# Editing a nanobody against an Acetobacteraceae cupin

The target is a cupin from Acetobacteraceae, or possibly one domain of it.

Target sequence: MTSKTTATHHTVIDRAELRVTEWRLEPAAATGHHRHDFDYLVVPLTTGVLRAVAANGTTETPLTPGKPYFRKAGVEHDVINAGAAPLAFLEIELKDRPG

Starting nanobody, numbered sequentially along the chain: QVQLVESGGGLVQPGGRLRLSCAASGFSVRTYSMQWYRQSPGTERELVAAILAFLNFTDYGDSVKGRFTISRDNAKTTVYLEMNSLKPEDTATYYCSAHVGGEDYWGRGTQVTVSS

Co-folded model of the target and the binder:
């Protein structure tokens, strides 16, 4: 019997300025529905394809090491490994900076 | 089998230096983020240094920034902590750690004592 696989994650850095979380997804694994409270960068560690399922539609983003991308706070989606190989990326959330 | 073994601790005078090693087996130190923590009796473990998977991006606890350097040698499957300008408040058991396959792994620790 095939069960849904949940992505694994580990917060490596959690400071006032930023939080870095390491995500790993087996094929078809999903993060689960979530909303981003901070602007964030995705830093691909492996080659692959992420599928983001949101209320306003579904998009696919290629992950290529060396090609990070930026997203604004407020994104709300479920993210799935749409590829055939395990993938990994870093998620770097940019928090408010104290003055 | 994932295993982490720290070494290189010891007794050193204030202002001295030490290099800790974390020998890793059962996973790649290149492809997983690695962290050093420390703990003194009666306190919670505190993050000392981190190095991100695949990258040489590092971060440090405020109290050690500028004095400690984390690095890794992928060929030796080892992570290092270079500790300079050591102070009595750096006295603690130092642990390396990794999160592999959804689980946290820790070494047994190595003692660092900074005393006159």
């Amino acid at each position: 019997m095939t069960s849904k696989t949940t992505a694994t994650h580990h917060t490596v850095i959690d400071r006032a300025e930023l939080r870095v979380t390491e995500w790993r997804l087996e094929p078809a694994a999903a993060t689960g529905h979530h909303r981003h409270d901070f602007d964030y960068l995705v830093v691909p560690l492996t080659t692959g394809v992420l599928r983001a399922v949101a209320a306003n539609g579904t998009t696919e983003t290629p992950l290529t090491p060396g090609k990070p991308y930026f997203r604004k706070a407020g994104v709300e989606h479920d993210v799935i490994n749409a590829g055939a190989a395990p993938l990994a990326f870093l998620e770097i959330e940019l928090k408010d900076r104290p003055g | 089998q994932v295993q982490l073994v720290e070494s290189g601790g010891g007794l050193v005078q204030p202002g001295g230096r030490l290099r800790l090693s974390c020998a890793a087996s059962g996973f790649s130190v290149r492809t997983y983020s690695m962290q050093w923590y420390r703990q003194s009796p009666g306190t919670e473990r505190e993050l000392v240094a981190a190095i991100l998977a695949f990258l040489n991006f590092t971060d440090y606890g405020d109290s050690v920034k500028g004095r400690f350097t984390i690095s890794r040698d992928n060929a030796k499957t080892t992570v290092y902590l270079e500790m300079n300008s050591l102070k009595p408040e750096d006295t603690a058991t130092y642990y390396c750690s990794a999160h592999v396959g959804g689980e946290d792994y820790w070494g047994r620790g190595t003692q660092v004592t900074v005393s006159s």

Every structure here, and every gain or loss in binding, is a computational estimate rather than a measurement.

## S33M/A50T

The nanobody's Ser33, in CDR1, rests against target Val12 and hydrogen-bonds to target Glu22 through both backbone and side chain. Ala50, in CDR2, only grazes target Val12 and Ile13. The prediction is that S33M/A50T greatly weakens binding relative to the starting nanobody, our initial reference.

No reliable binding pose emerges. Losing the serine hydroxyl is a plausible cause, though threonine could also crowd the interface.

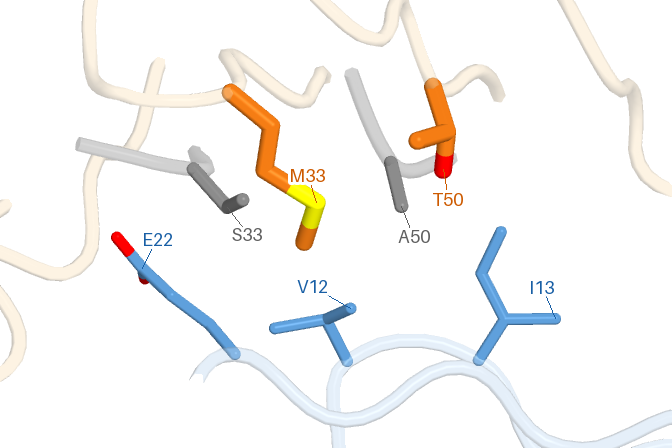
S33M/A50T beside target Val12, Ile13 and Glu22, with old side chains gray, new ones orange and target residues blue. These views use one predicted model apiece and draw its polar contacts as dashes; only those that persist from model to model count as bonds in the text.

## Y32W/L52F

Both edits add bulk. Tyr32 in CDR1 leans on target Arg24, while Leu52 in CDR2 nestles among target Val12, Ile13, Val20 and Leu90. The predicted call is sharply reduced binding.

The nanobody cannot be placed with confidence. Perhaps the hydrophobic patch that accommodates leucine has no room for a ring.

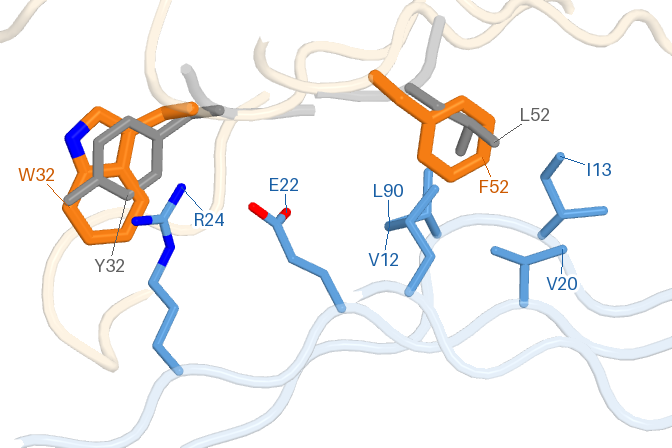
Y32W/L52F with target Val12, Ile13, Val20, Glu22, Arg24 and Leu90.

## A50F/F54L

Within CDR2, Ala50 brushes target Val12 and Ile13, and Phe54 lies against target Leu45. With A50F/F54L, the modelled complex seems far more loosely bound.

Its geometry is uncertain, but a phenyl ring may simply not fit where alanine already reaches the target.

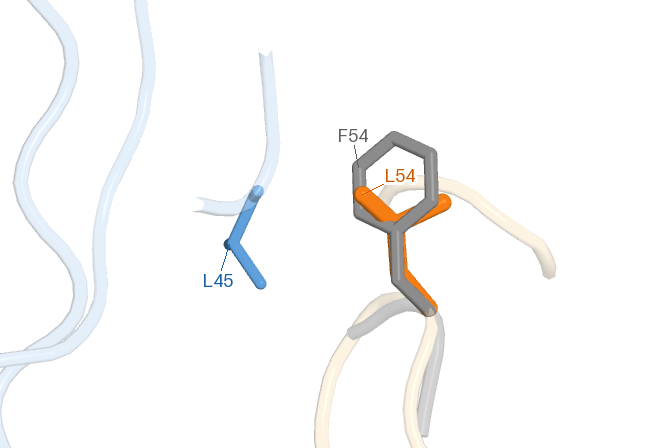
F54L near target Leu45, laid onto the reference pose.

## Y32N/D59E

This design shrinks Tyr32, the partner of target Arg24, and lengthens CDR2's Asp59, which touches target Ile13 and forms a salt bridge with target Arg15. I expect much weaker binding.

There is no dependable pose to inspect. Glutamate keeps the charge, so its extra reach, the missing ring at 32, or both may be responsible.

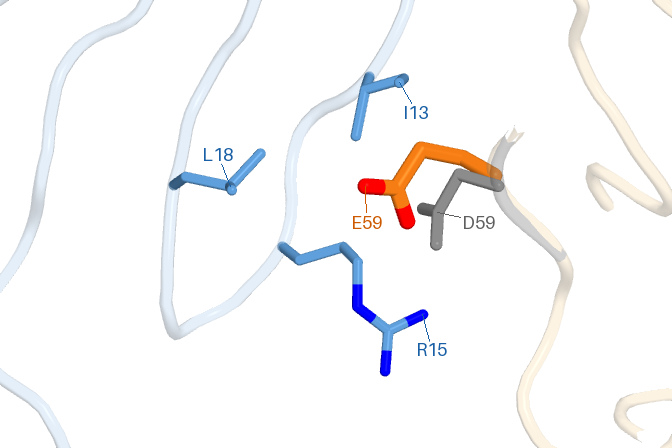
D59E overlaid on the reference pose, near target Ile13, Arg15 and Leu18.

## F54L/E103K

Phe54 contacts target Leu45, whereas Glu103, in CDR3, has no lasting contact with the cupin. The predicted call is enhanced binding, and this design becomes the reference.

Leu54 still meets target Leu45, and the nanobody's Ala53 now joins it. Lys103 finds no steady partner. The smaller leucine may let CDR2 settle closer, although the charge reversal could contribute. In hindsight, A50F looks the likelier problem in A50F/F54L.

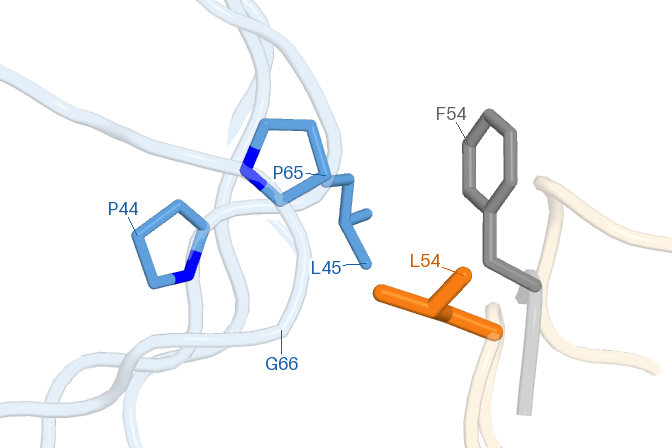
F54L with target Pro44, Leu45, Pro65 and Gly66.

## Y32H/L54Y/H99R

The nanobody's Tyr32, Leu54 and CDR3 residue His99 touch target Arg24, Leu45 and His10, respectively. With all three changed, the computed complex seems more loosely bound.

Each keeps its partner. Tyr54 also reaches target Thr46, Arg99 hydrogen-bonds to the backbone of target His9, and Leu55 meets target Leu45. However, Leu52 loses target Ile13 and Leu90, and Ala53 loses target Leu45. The additions apparently fail to repay the disturbed hydrophobic packing.

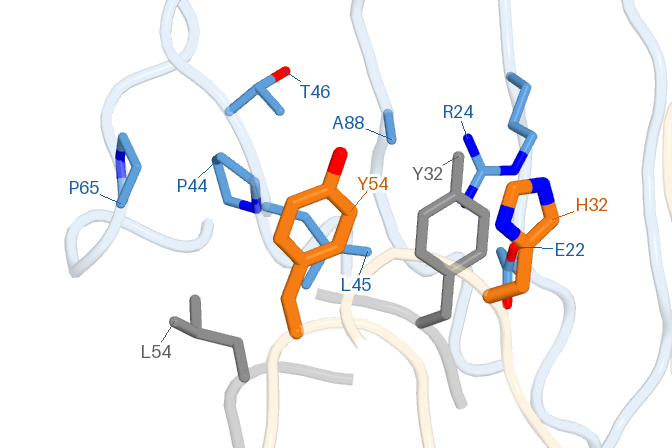
L54Y and Y32H among target residues including Arg24, Leu45 and Thr46.

## Y32F/S33H

These edits remove the hydroxyl from Tyr32, beside target Arg24, and put a ring in place of Ser33, beside target Val12 and Glu22. Binding is predicted to weaken greatly.

No convincing pose results. As with methionine, a larger residue at 33 may spoil the close approach to target Glu22.

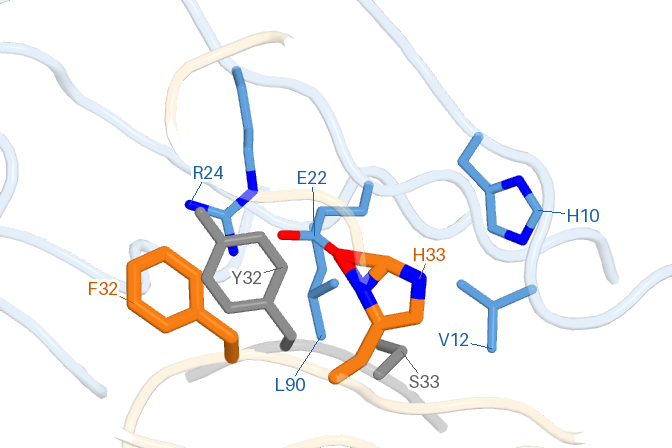
Y32F/S33H with target His10, Val12, Glu22, Arg24 and Leu90.

## Y32S/D59T

Tyr32 lies along target Arg24, and Asp59 touches target Ile13 while pairing with target Arg15. The computed verdict on Y32S/D59T is a steep drop in binding.

The new contacts are unresolved, but giving up both a ring and a negative charge probably loosens the hold on both arginines.

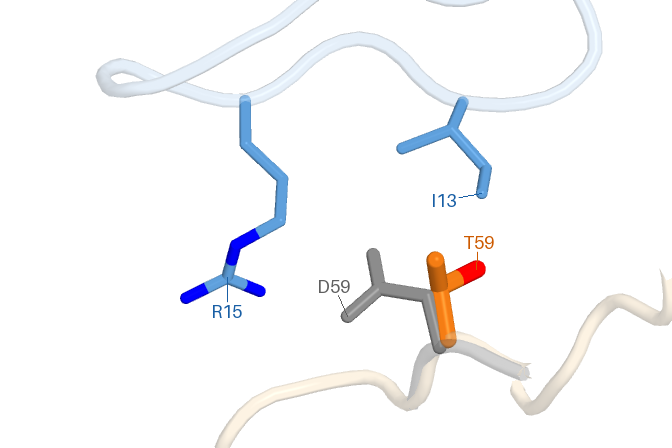
D59T laid onto the reference pose, beside target Ile13 and Arg15.

## S33I/L52E/L54K

Ser33 bonds to target Glu22, Leu52 sits in the hydrophobic patch around target Val20, and Leu54 covers target Leu45. After these edits, the modelled complex seems much less tightly bound.

It has no trustworthy pose. Burying charges against nonpolar side chains is generally costly, and isoleucine cannot replace serine's side-chain hydrogen bond, so any of the three could hurt.

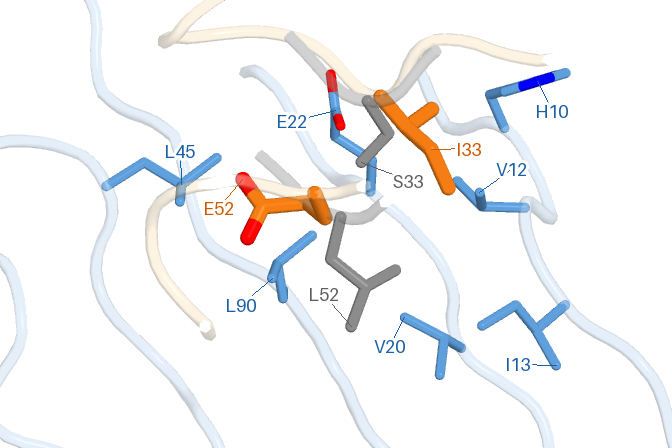
S33I and L52E overlaid on the reference pose, with target residues including Val12, Ile13, Val20 and Glu22.

## S28T/Y32H/L55F

Ser28 in CDR1 has no steady partner, Tyr32 contacts target Arg24, and Leu55 in CDR2 touches target Val43. The expectation is that this combination weakens binding severely.

Without a reliable pose, contacts cannot explain the result. Excess bulk at 55 is one possibility.

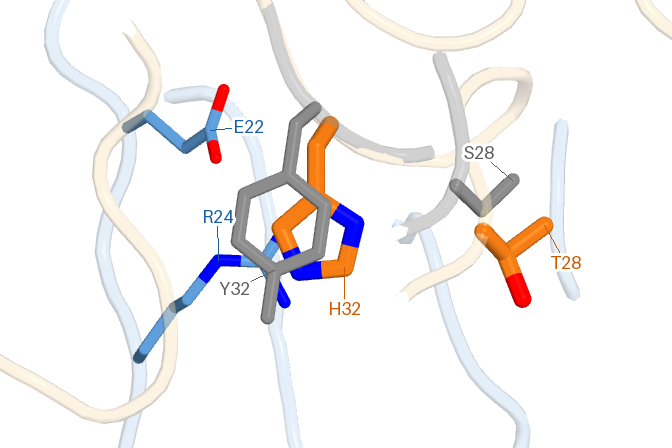
Y32H and S28T, shown with target Glu22 and Arg24.

## Y32H/A53S

Here histidine replaces Tyr32 next to target Arg24, while Ala53, against target Leu45, gains a hydroxyl. The predicted call is greatly reduced binding.

The nanobody's placement is uncertain. A polar serine may suit the leucine surface poorly, though its effect is not isolated.

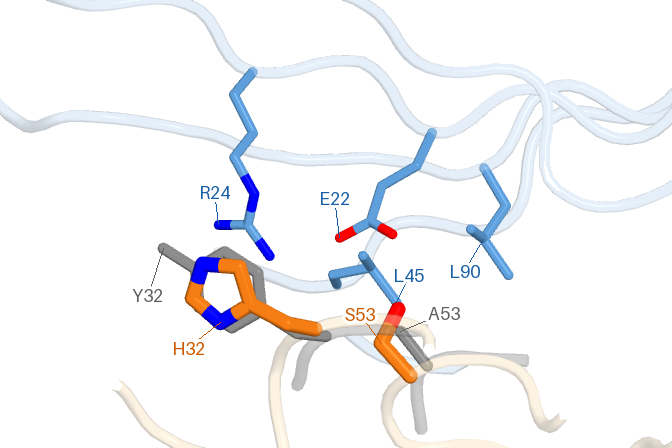
Y32H/A53S with target Glu22, Arg24, Leu45 and Leu90.

## T31W/Q35I

In CDR1, Thr31 makes a backbone hydrogen bond to target Arg24. Gln35 hydrogen-bonds to target His10 and to the backbone of target Val12, a residue it also rests against. With T31W/Q35I, the predicted complex seems far looser.

Trp31 keeps the backbone bond and reaches target Leu45. Ile35 still touches target Val12 but loses both hydrogen bonds, and framework Tyr60 loses its backbone bond to target Arg15. The missing polar contacts likely outweigh the added packing.

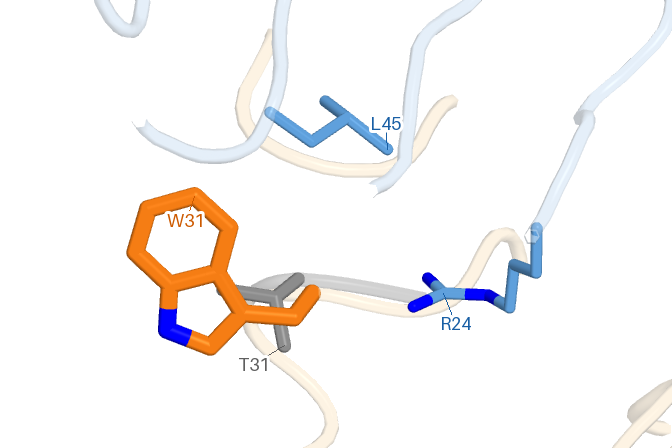
T31W beside target Arg24 and Leu45.

## L55F/D59Q

This design enlarges Leu55, next to target Val43, and neutralizes Asp59, next to target Ile13 and Arg15. I expect a large loss of binding.

No clear pose emerges. Glutamine cannot form the salt bridge, and phenylalanine at 55 is again a suspect.

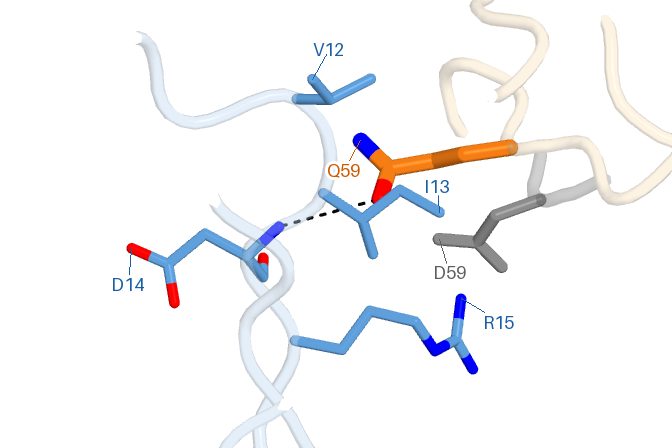
D59Q with target Val12, Ile13, Asp14 and Arg15.

## T31Y/L55I

Thr31 holds target Arg24 through a backbone bond, and Leu55 leans on target Val43. The computed verdict on T31Y/L55I is stronger binding, so both edits enter the reference.

Tyr31 preserves the backbone bond, while Ile55 now contacts target Leu90. Isoleucine's shape may suit this hydrophobic surface better. The contacts reveal no particular benefit from tyrosine.

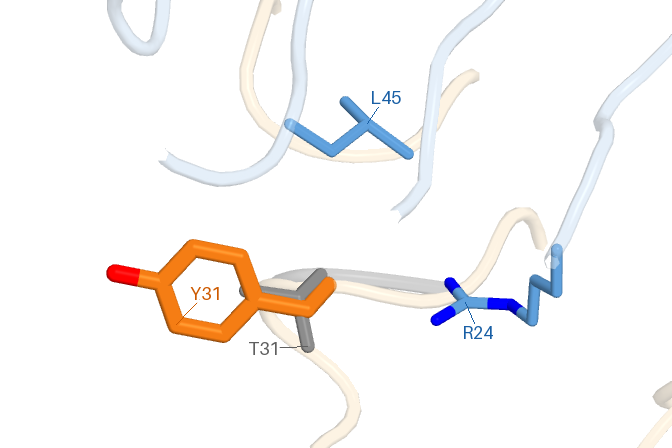
T31Y beside target Arg24 and Leu45.

## I55T/D59G

Ile55 touches target Leu90, and Asp59 contacts target Ile13 and pairs with target Arg15. With I55T/D59G, the modelled complex seems far more weakly held.

Its arrangement is unclear. Glycine removes the charge and threonine offers less hydrophobic surface, and either could matter.

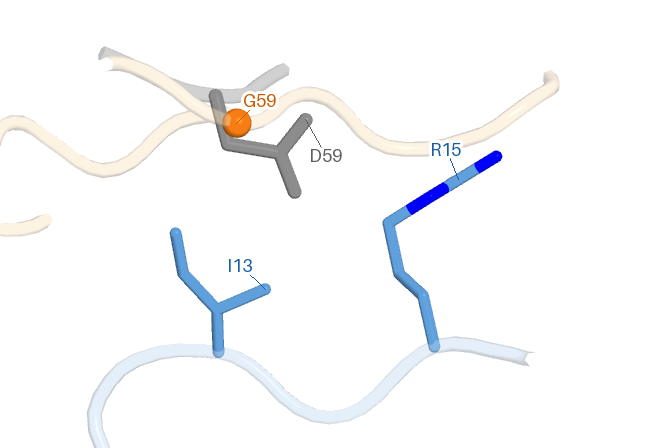
D59G beside target Ile13 and Arg15.

## V29I/Y32H/H99F

Val29 in CDR1 makes no persistent target contact, Tyr32 rests on target Arg24, and His99 touches target His10. The prediction is that these edits strengthen binding, making this the new reference.

Phe99 spreads across target Thr8, His9, His10, Glu22 and Arg24. His32 stays against target Arg24 and adds a hydrogen bond to it, while Ile29 remains without a partner. Elsewhere, the nanobody's Asp104 hydrogen-bonds to target His10 and Asp59 packs against target Arg15, although Ile55 leaves target Leu90.

Phenylalanine's broad packing is a plausible driver. Y32H also appears in designs predicted to bind worse, so its value may depend on the accompanying edits.

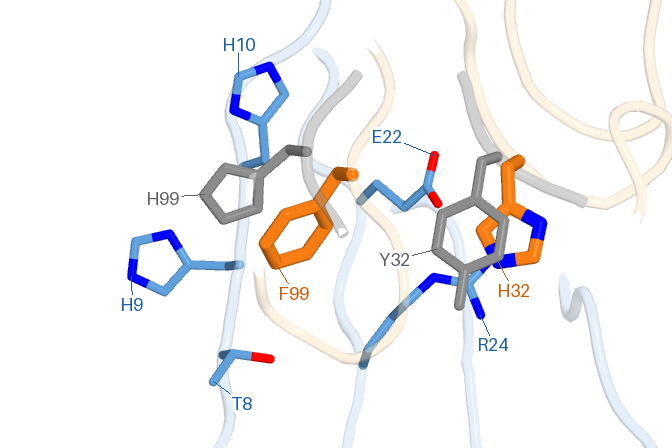
H99F and Y32H with target Thr8, His9, His10, Glu22 and Arg24.

## L52I/L54F/F99D

Leu52 occupies the patch around target Val20, Leu54 meets target Leu45, and Phe99 spans the strands carrying target His10 and Glu22. The predicted call for this design is much poorer binding.

No pose is dependable. Aspartate gives up the ring and may repel target Glu22, while the other edits could upset the fit of CDR2.

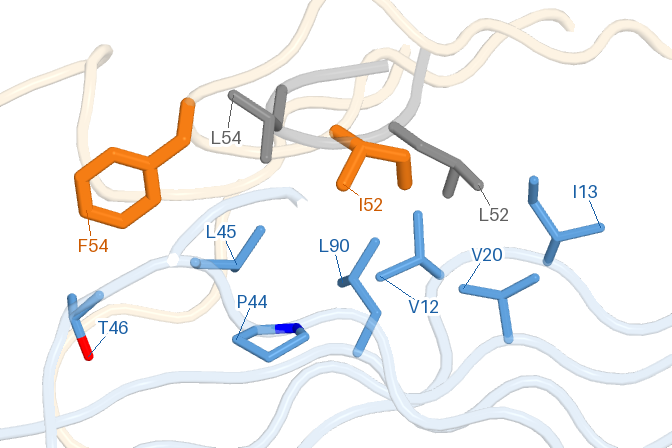
L52I and L54F among target residues including Val12, Ile13, Val20, Leu45 and Leu90.

## Y31L/F99S/G102R

Tyr31 makes its backbone bond to target Arg24, Phe99 covers the surface around target His10, and CDR3's Gly102 skims target Thr8 and Arg24. With these edits, the computed complex seems far more loosely bound.

Leu31 retains the bond and Arg102 rests on target Thr8. Ser99, however, touches only target His10, and the nanobody's Asp104 loses its bond to that residue. Removing the ring at 99 is probably the main cost.

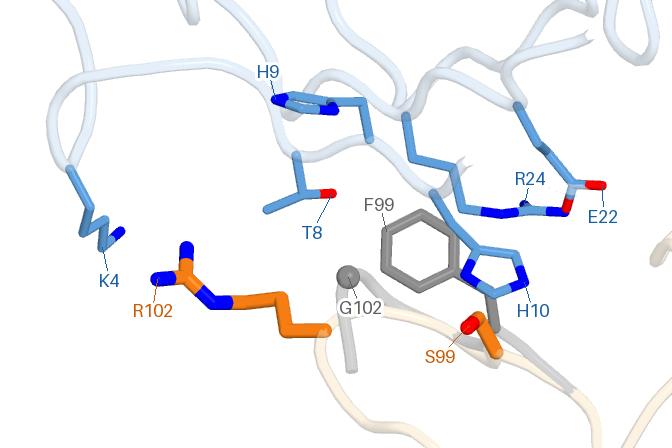
F99S and G102R with target Lys4, Thr8, His9, His10, Glu22 and Arg24.

## What this cupin wants from a binder

The best design is V29I/T31Y/Y32H/F54L/L55I/H99F/E103K. It is predicted to bind far better than the start, with a confidently modelled interface.

Final sequence: QVQLVESGGGLVQPGGRLRLSCAASGFSIRYHSMQWYRQSPGTERELVAAILALINFTDYGDSVKGRFTISRDNAKTTVYLEMNSLKPEDTATYYCSAFVGGKDYWGRGTQVTVSS

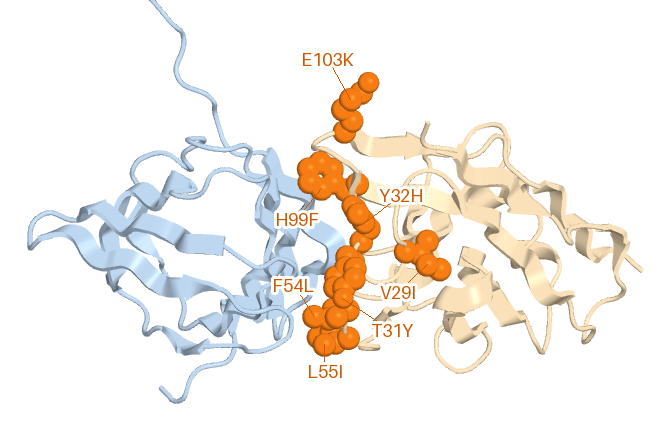
The final complex, with the target pale blue, the nanobody pale orange and side chains that differ from the start as orange spheres.

The predictions favor modestly sized hydrophobic residues in CDR2: Leu52 against target Val12, Ile13, Val20 and Leu90, and Ala53 and Leu54 against target Leu45. The unedited Phe57 adds packing on target Ile13. In CDR3, they favor phenylalanine at 99, lying across the target's strands.

They also favor keeping the nanobody's polar anchors: a small Ser33 for target Glu22, Gln35 and Asp104 for target His10, and a negatively charged Asp59 for target Arg15. Target Arg24 is met by a backbone bond from position 31 and a ring at 32, with histidine adding a hydrogen bond in the best design.

Because the edits come in groups, individual preferences remain inferences. Still, the predictions argue against extra bulk at 33 or 50, phenylalanine at 52 or 55, polar or charged residues at 52 to 54, small polar residues at 99, and giving up Gln35's hydrogen bonds or Asp59's salt bridge.